Design review of a minibinder against a Traorella DUF1805 protein

The target was a DUF1805 domain-containing protein from Traorella.

Target sequence: MIDLKSIVIETERVIGLQIKLPFTLLIFVFNTKGFLCGNQLSIEAFKHNRASICIMSKSSTYEECLNSEVKAMNQSAIDKGIEIGMKGKKALMLMYEN

Starting minibinder: MEEEEEEELSEEEKRLAARELRRLASFLLGNDDGELTEEEIERRASSIEGKAALIMFRTAKEIARELA

Here is the predicted structure of the unmutated complex.
Amino acid sequence: MIDLKSIVIETERVIGLQIKLPFTLLIFVFNTKGFLCGNQLSIEAFKHNRASICIMSKSSTYEECLNSEVKAMNQSAIDKGIEIGMKGKKALMLMYEN
Amino acid sequence: MEEEEEEELSEEEKRLAARELRRLASFLLGNDDGELTEEEIERRASSIEGKAALIMFRTAKEIARELA
Repeated sequence: MIDLKSIVIETERVIGLQIKLPFTLLIFVFNTKGFLCGNQLSIEAFKHNRASICIMSKSSTYEECLNSEVKAMNQSAIDKGIEIGMKGKKALMLMYEN
Repeated sequence: MEEEEEEELSEEEKRLAARELRRLASFLLGNDDGELTEEEIERRASSIEGKAALIMFRTAKEIARELA
């Protein structure tokens, strides 16, 4: 089962994606510069990725993902000023920087 | 809390999603210099990343068919 939604964050629209697997629910919230995802994925899979990628502390719903804290991130996200502990909404908006 | 409204994708958002899902599918598998084919993704779909990449790729194809 897959769900794909437009999500309004202040004045921006981002895209939410849910992939329901038999053993877990994968959530991604993304824009053109990167994405937030659940901790079922390891940041090591993305460490060389040019996209800004953040592993979030909670990811059971889009709202939880957006309002939880960054647990891990790749170098591209670090370069945008994203920090561990930052809310997902703020991290997504920082991905547009530079 | 207050501003996370979930809506169906507009036509423009569907174009964005189709483009980005294909890129993300390749990114999940460590390829950021081009797009993997569906067959290449299928060969690597034993992992959770590969399964997600395959679903992303197929969803992008479905959206593109809707817009054609």

All structures and binding changes described here were predicted by computation, and none was observed in an experiment.

The first mutant, E6→D in the binder's N-terminal strand, underperformed the starting design in silico. The glutamate had rested against the target's K5 and Y62, whereas the mutant could not be placed on the target with confidence. Aspartate keeps the charge but is one methylene shorter, so reach may have mattered here, although an uncertain pose could not establish that.

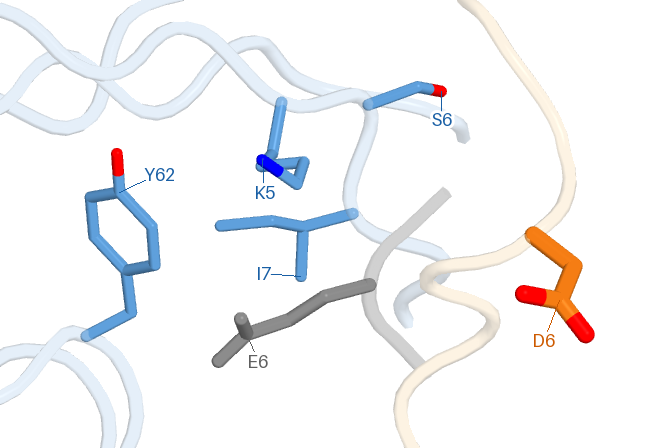
E6→D overlaid on the starting pose near the target's K5, S6, I7 and Y62, with the old side chain in gray, the new one in orange and target residues in blue. Only one of the repeated predictions is pictured each time, with dashes for its possible hydrogen bonds; only those that persist from model to model count as bonds in the text.

E13→W, in the binder's first helix, was predicted to be harmful. E13 had made a hydrogen bond to the target's S6 and a salt bridge with its R13. With tryptophan, no reliable binding arrangement emerged. A large, uncharged ring was probably a poor substitute for a carboxylate between these polar partners.

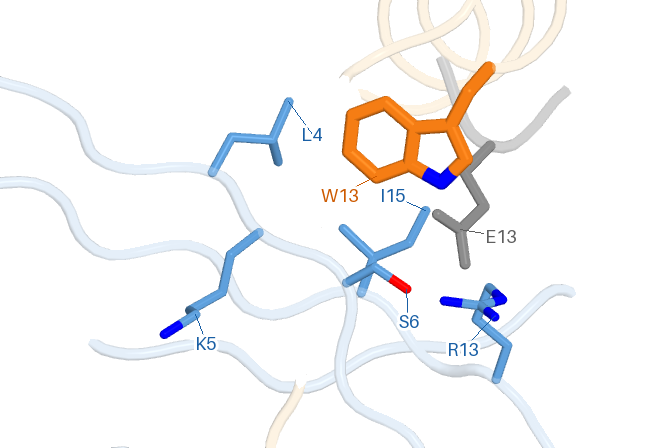
E13→W beside the target's L4, K5, S6, R13 and I15.

One turn along the same helix, L16→I outperformed the starting design in silico. Both isomers lay against the target's I15, and elsewhere the binder's D32 lost a backbone hydrogen bond to the target's R50, so the contacts did not account for the gain. Isoleucine may simply have fitted this hydrophobic spot more closely. The mutant became the parent, the design on which further mutations were made.

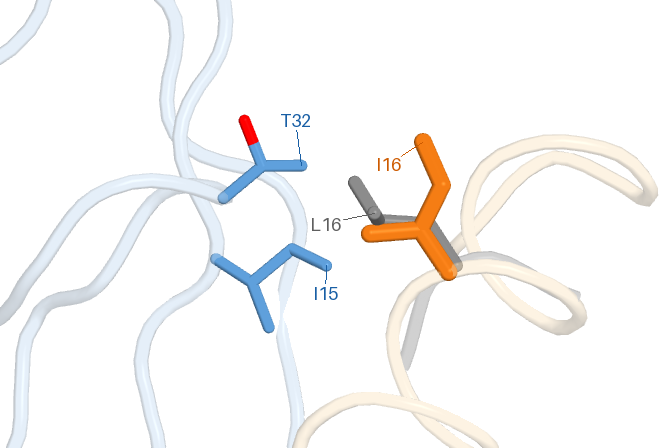
L16→I with the target's I15 and T32.

The mutation E49→L, in the binder's third helix, was predicted to be harmful and was dropped. Glutamate and leucine both touched the target's L41, which left the cause unclear. Pairing one leucine with another might look attractive, but the methylenes of glutamate could already supply nonpolar contact while leaving a charged tip available to water.

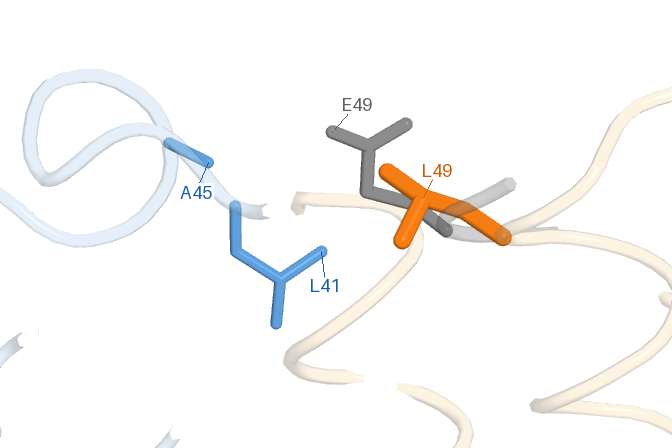
E49→L near the target's L41 and A45.

With L24→I in the first helix, the binder outperformed its parent in silico by a wide margin. In that parent, leucine had contacted only the target's F35, while isoleucine reached both F30 and F35. The binder's F27 also gained contact with the target's F46. Since the two side chains are equal in size, the benefit probably came from shape, with the branch nearer the backbone fitting better against the aromatic pair. I24 was carried forward along with I16.

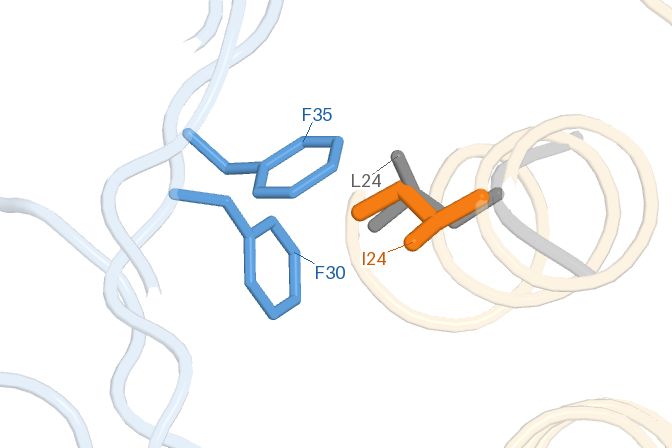
L24→I with the target's F30 and F35.

A52→F, in the third helix, was predicted to be very harmful. The alanine had only grazed the target's I19 and L26, and the phenylalanine mutant had no dependable pose. Light contact did not necessarily mean an empty pocket. More likely, a small residue let the helix sit close to the target's strands, where there was no room for a ring.

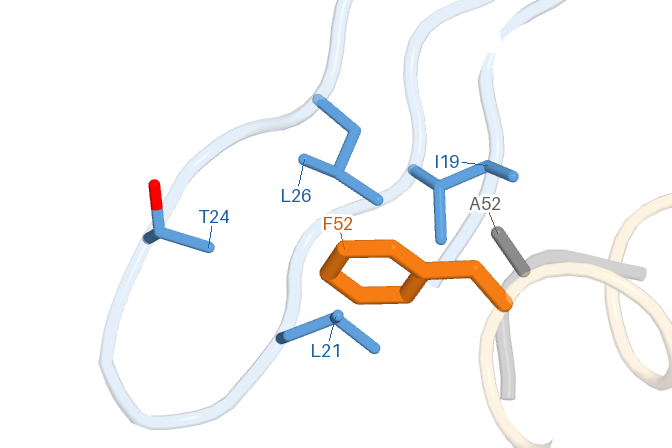
A52→F superimposed on the parent's pose, with the target's I19, L21, T24 and L26.

Back in the first helix, E20→V underperformed in silico. The glutamate had spanned the target's F30 and the nearby loop residue T32, but valine retained only F30. Greater hydrophobicity apparently did not make up for the shorter reach, and E20 stayed.

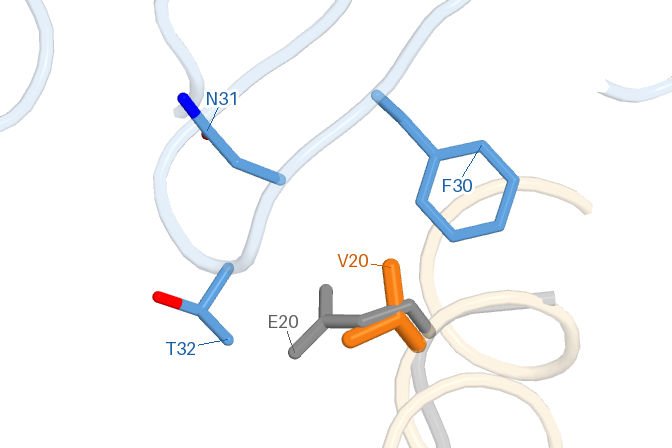
E20→V beside the target's F30, N31 and T32.

The I24→V mutant fell far short of its parent, underperforming heavily in silico. Removing a single carbon preserved the contact with the target's F35 but gave up F30. Valine branches at the same point as isoleucine, so branching alone was not enough. Taken with the leucine result, this suggested that the position needed both the shape and the length to engage the two rings together.

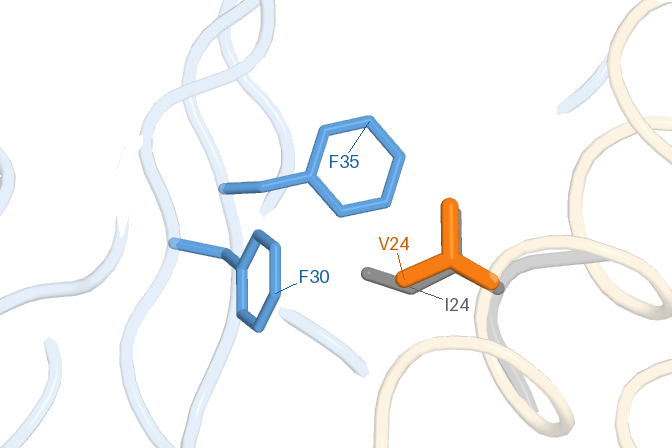
I24→V with the target's F30 and F35.

E20→D was predicted to be harmful. Like valine, aspartate stayed against the target's F30 and lost T32, this time with the negative charge intact. Two chemically different short residues had now given up the same contact, pointing to length as the likely advantage of the binder's E20.

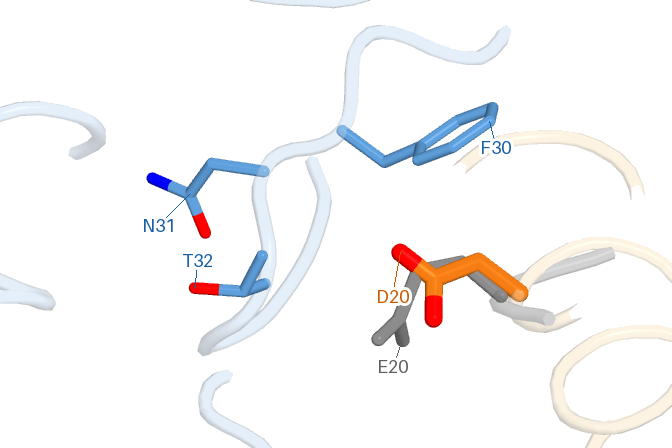
E20→D near the target's F30, N31 and T32.

Replacing an alanine in the first helix, A17→L, gave a mutant that underperformed severely in silico. A17 had made only marginal contact with the target's L4, I15 and F30, and with leucine the position of the binder became uncertain. Those neighbors suited leucine chemically, so crowding was the more plausible problem, much as at the binder's A52.

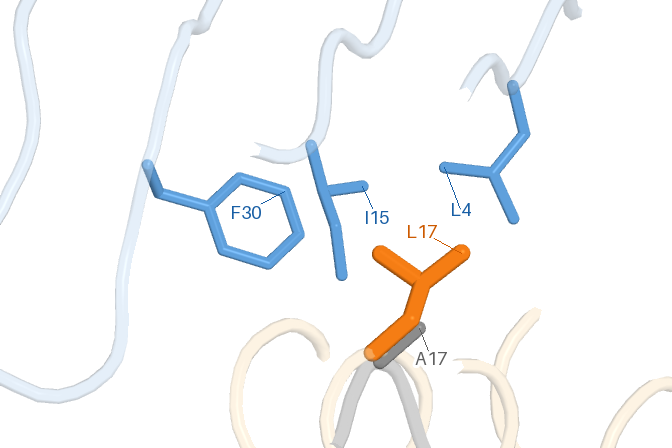
A17→L laid over the parent's pose among the target's L4, I15 and F30.

L28→W, toward the end of the first helix, was predicted to be strongly harmful. Tryptophan kept the leucine's contacts with the target's F28 and F46 and added L41. However, the binder's F27 came away from the target's F46, and the binder's T59 from the target's I2. The bulky indole seemed to gain a local contact at the cost of how both helices sat on the surface, so L28 was retained.

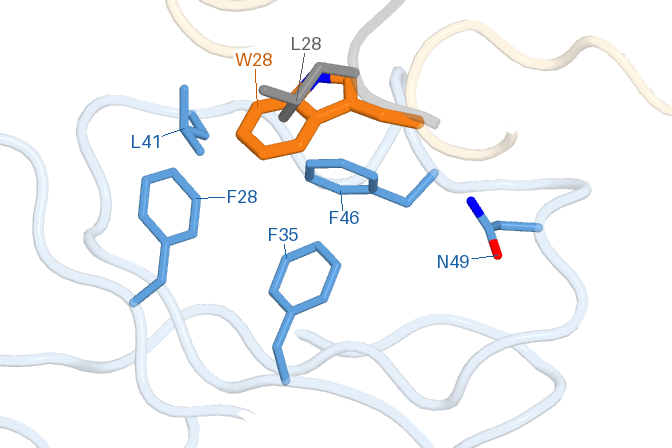
L28→W with the target's F28, F35, L41, F46 and N49.

In the binder's strand, E5→N was predicted to be harmless, leaving the design about level with its parent. Both residues made the same backbone-to-backbone hydrogen bond with the target's V8. Such pairing between strands uses main-chain atoms, which probably explained why the side-chain charge could go. With no gain on offer, the parent kept E5.

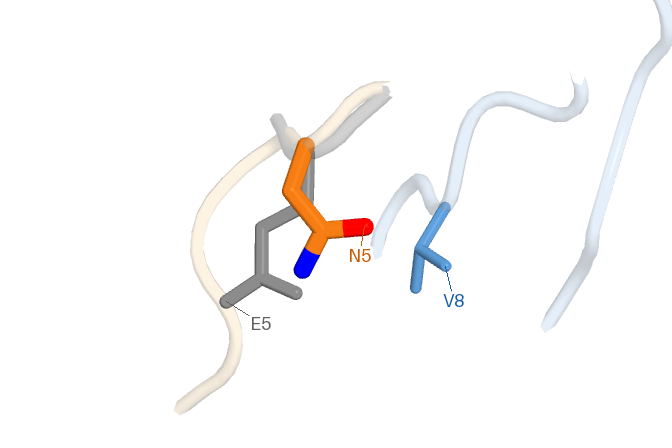
E5→N alongside the target's V8.

The charge reversal E7→K, in the same strand, neither outperformed nor underperformed the parent appreciably in silico. The backbone hydrogen bond with the target's S6 survived. The salt bridge to the target's R13 gave way to two positive charges near each other, and lysine picked up contact with the target's V8. Either the salt bridge was worth little or the new packing offset its loss. The mutation was not adopted.

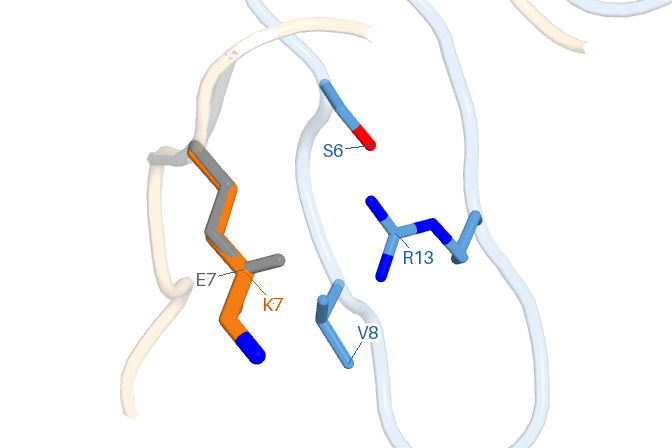
E7→K with the target's S6, V8 and R13.

D32→G, in the loop following the first helix, was predicted to be harmful. In this parent, the aspartate had leaned on the target's N49 and again made the backbone hydrogen bond to its R50. Glycine held no lasting contact, and a new one between the binder's K51 and the target's L21 did not compensate. Because L16→I had improved the design despite losing that hydrogen bond, the loss of N49 packing or a looser loop seemed the likelier cause.

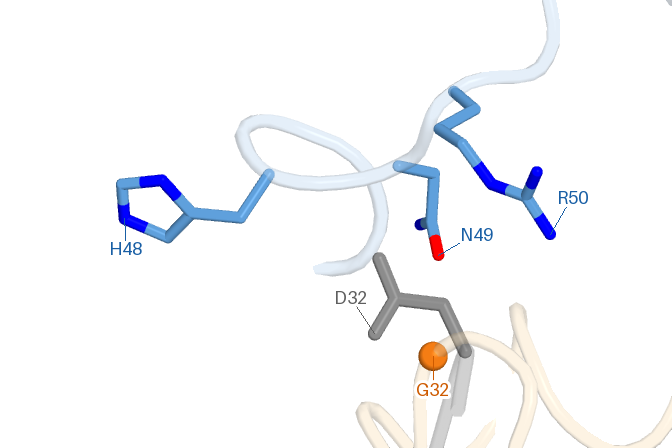
D32→G near the target's H48, N49 and R50.

I48→M, in the third helix, outperformed the parent in silico and was carried forward. Isoleucine had sat against the target's L21 and L26. Methionine kept L26 and traded L21 for Q40, while the binder's L28 gained contact with the target's L41. The longer, more flexible side chain may have reached the target's Q40 loop while letting neighboring residues settle more closely.

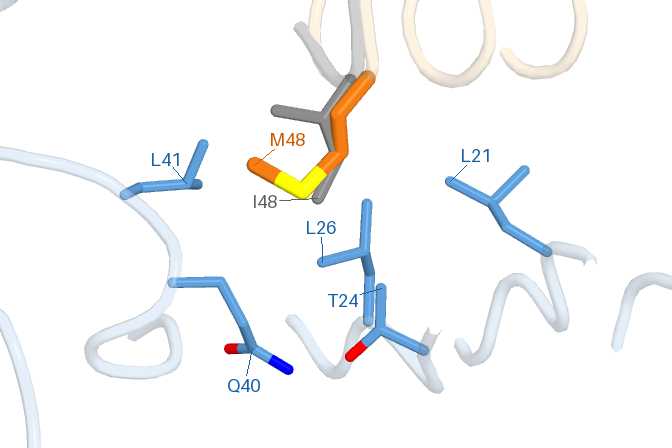
I48→M among the target's L21, T24, L26, Q40 and L41.

The binder loop mutation A45→S was predicted to be harmless, but brought no advantage and was left out. Neither alanine nor serine made persistent contact with the target, so the added hydroxyl had no evident partner there. The distant salt bridge between the binder's E4 and the target's K89 disappeared, suggesting that this pair contributed little.

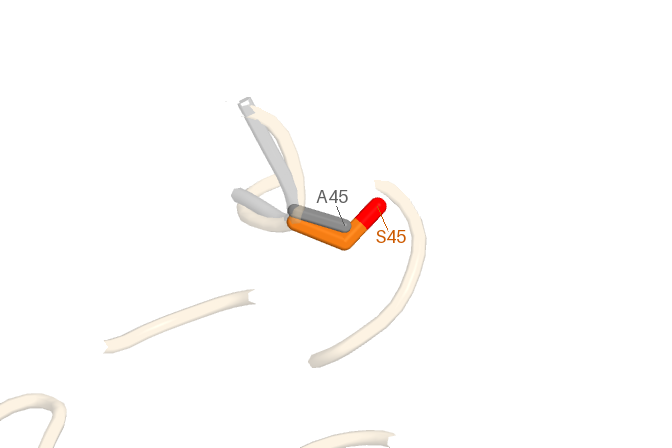
A45→S in the binder, with no target residue close enough to be drawn.

Near the binder's N-terminus, E4→D performed about as well as the parent in silico. Aspartate preserved the salt bridge with the target's K89 but lost the glutamate's packing against L66 and K89. The binder's E13 also lost its salt bridge to the target's R13. These exposed interactions appeared to be dispensable, which also hinted that the earlier cost of E13→W involved more than a missing charge. E4 remained in place.

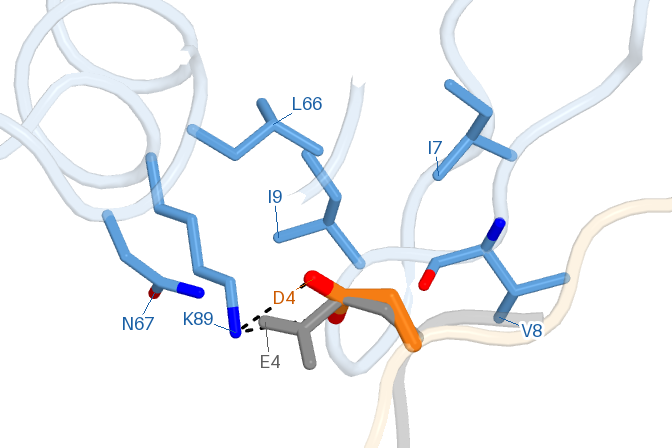
E4→D with the target's I7, V8, I9, L66, N67 and K89.

M56→I, in the third helix, was predicted to be very harmful. Isoleucine touched the same target residues as methionine, L17, I19 and F28, and the binder's I24 even gained contact with the target's F28. Yet the binder's L28 lost the target's F46, and the binder's E49 lost the target's L41. The stiffer, branched side chain probably shifted the packing across the interface in a way that flexible methionine had avoided.

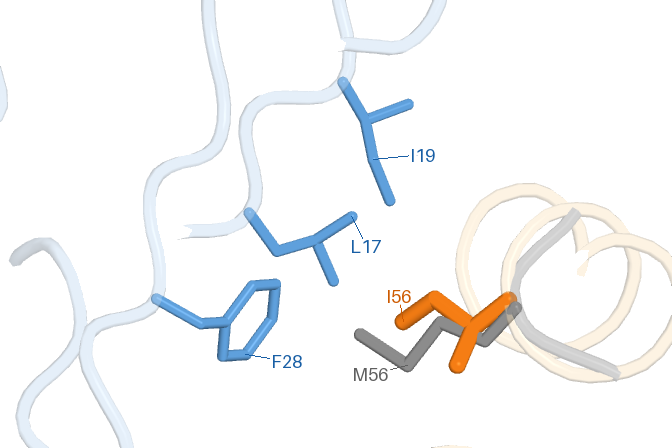
M56→I against the target's L17, I19 and F28.

The best design overall combined L16→I, L24→I and I48→M. It far outperformed the starting design in silico, and its interface was predicted with confidence.

Final minibinder: MEEEEEEELSEEEKRIAARELRRIASFLLGNDDGELTEEEIERRASSMEGKAALIMFRTAKEIARELA

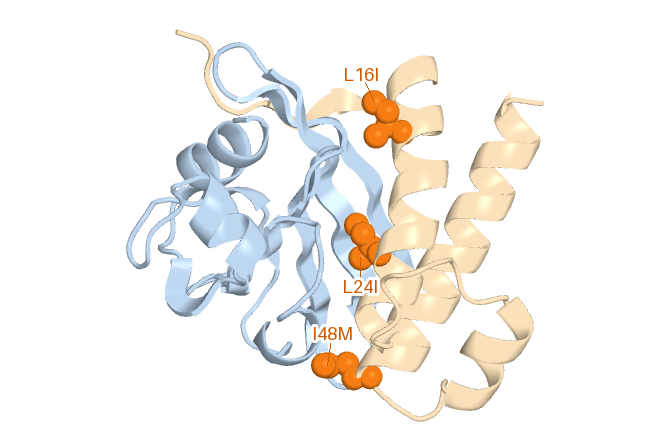
The final complex, with the target in pale blue, the binder in pale orange and the side chains that differ from the start as orange spheres.

For this target, the predictions favored closely fitted aliphatic side chains on two binder helices, laid over a largely hydrophobic surface. The clearest preference was for isoleucine at binder position 24, bridging the target's F30 and F35. Isoleucine also suited position 16, against the target's I15, and leucine suited position 28, against the target's F28, L41 and F46. Flexible methionine was preferred to isoleucine at position 48, by the target's L26 and Q40, and at position 56, over its L17, I19 and F28. Binder positions 17 and 52 did best as alanine.

Around that core, the predictions favored keeping the binder's E6 against the target's K5 and Y62, E13 by its S6 and R13, E20 across its F30 and T32, D32 by its N49, and E49 against its L41. The binder's strand paired with the target's S6 and V8 through the backbone, and tolerated the substitutions tried at positions 5 and 7, as did loop positions 4 and 45. The changes to avoid, according to the predictions, were added bulk at binder positions 13, 17, 28 and 52, shorter side chains at 6, 20 and 24, glycine at 32, and hydrophobic replacements for the interface glutamates at 13, 20 and 49.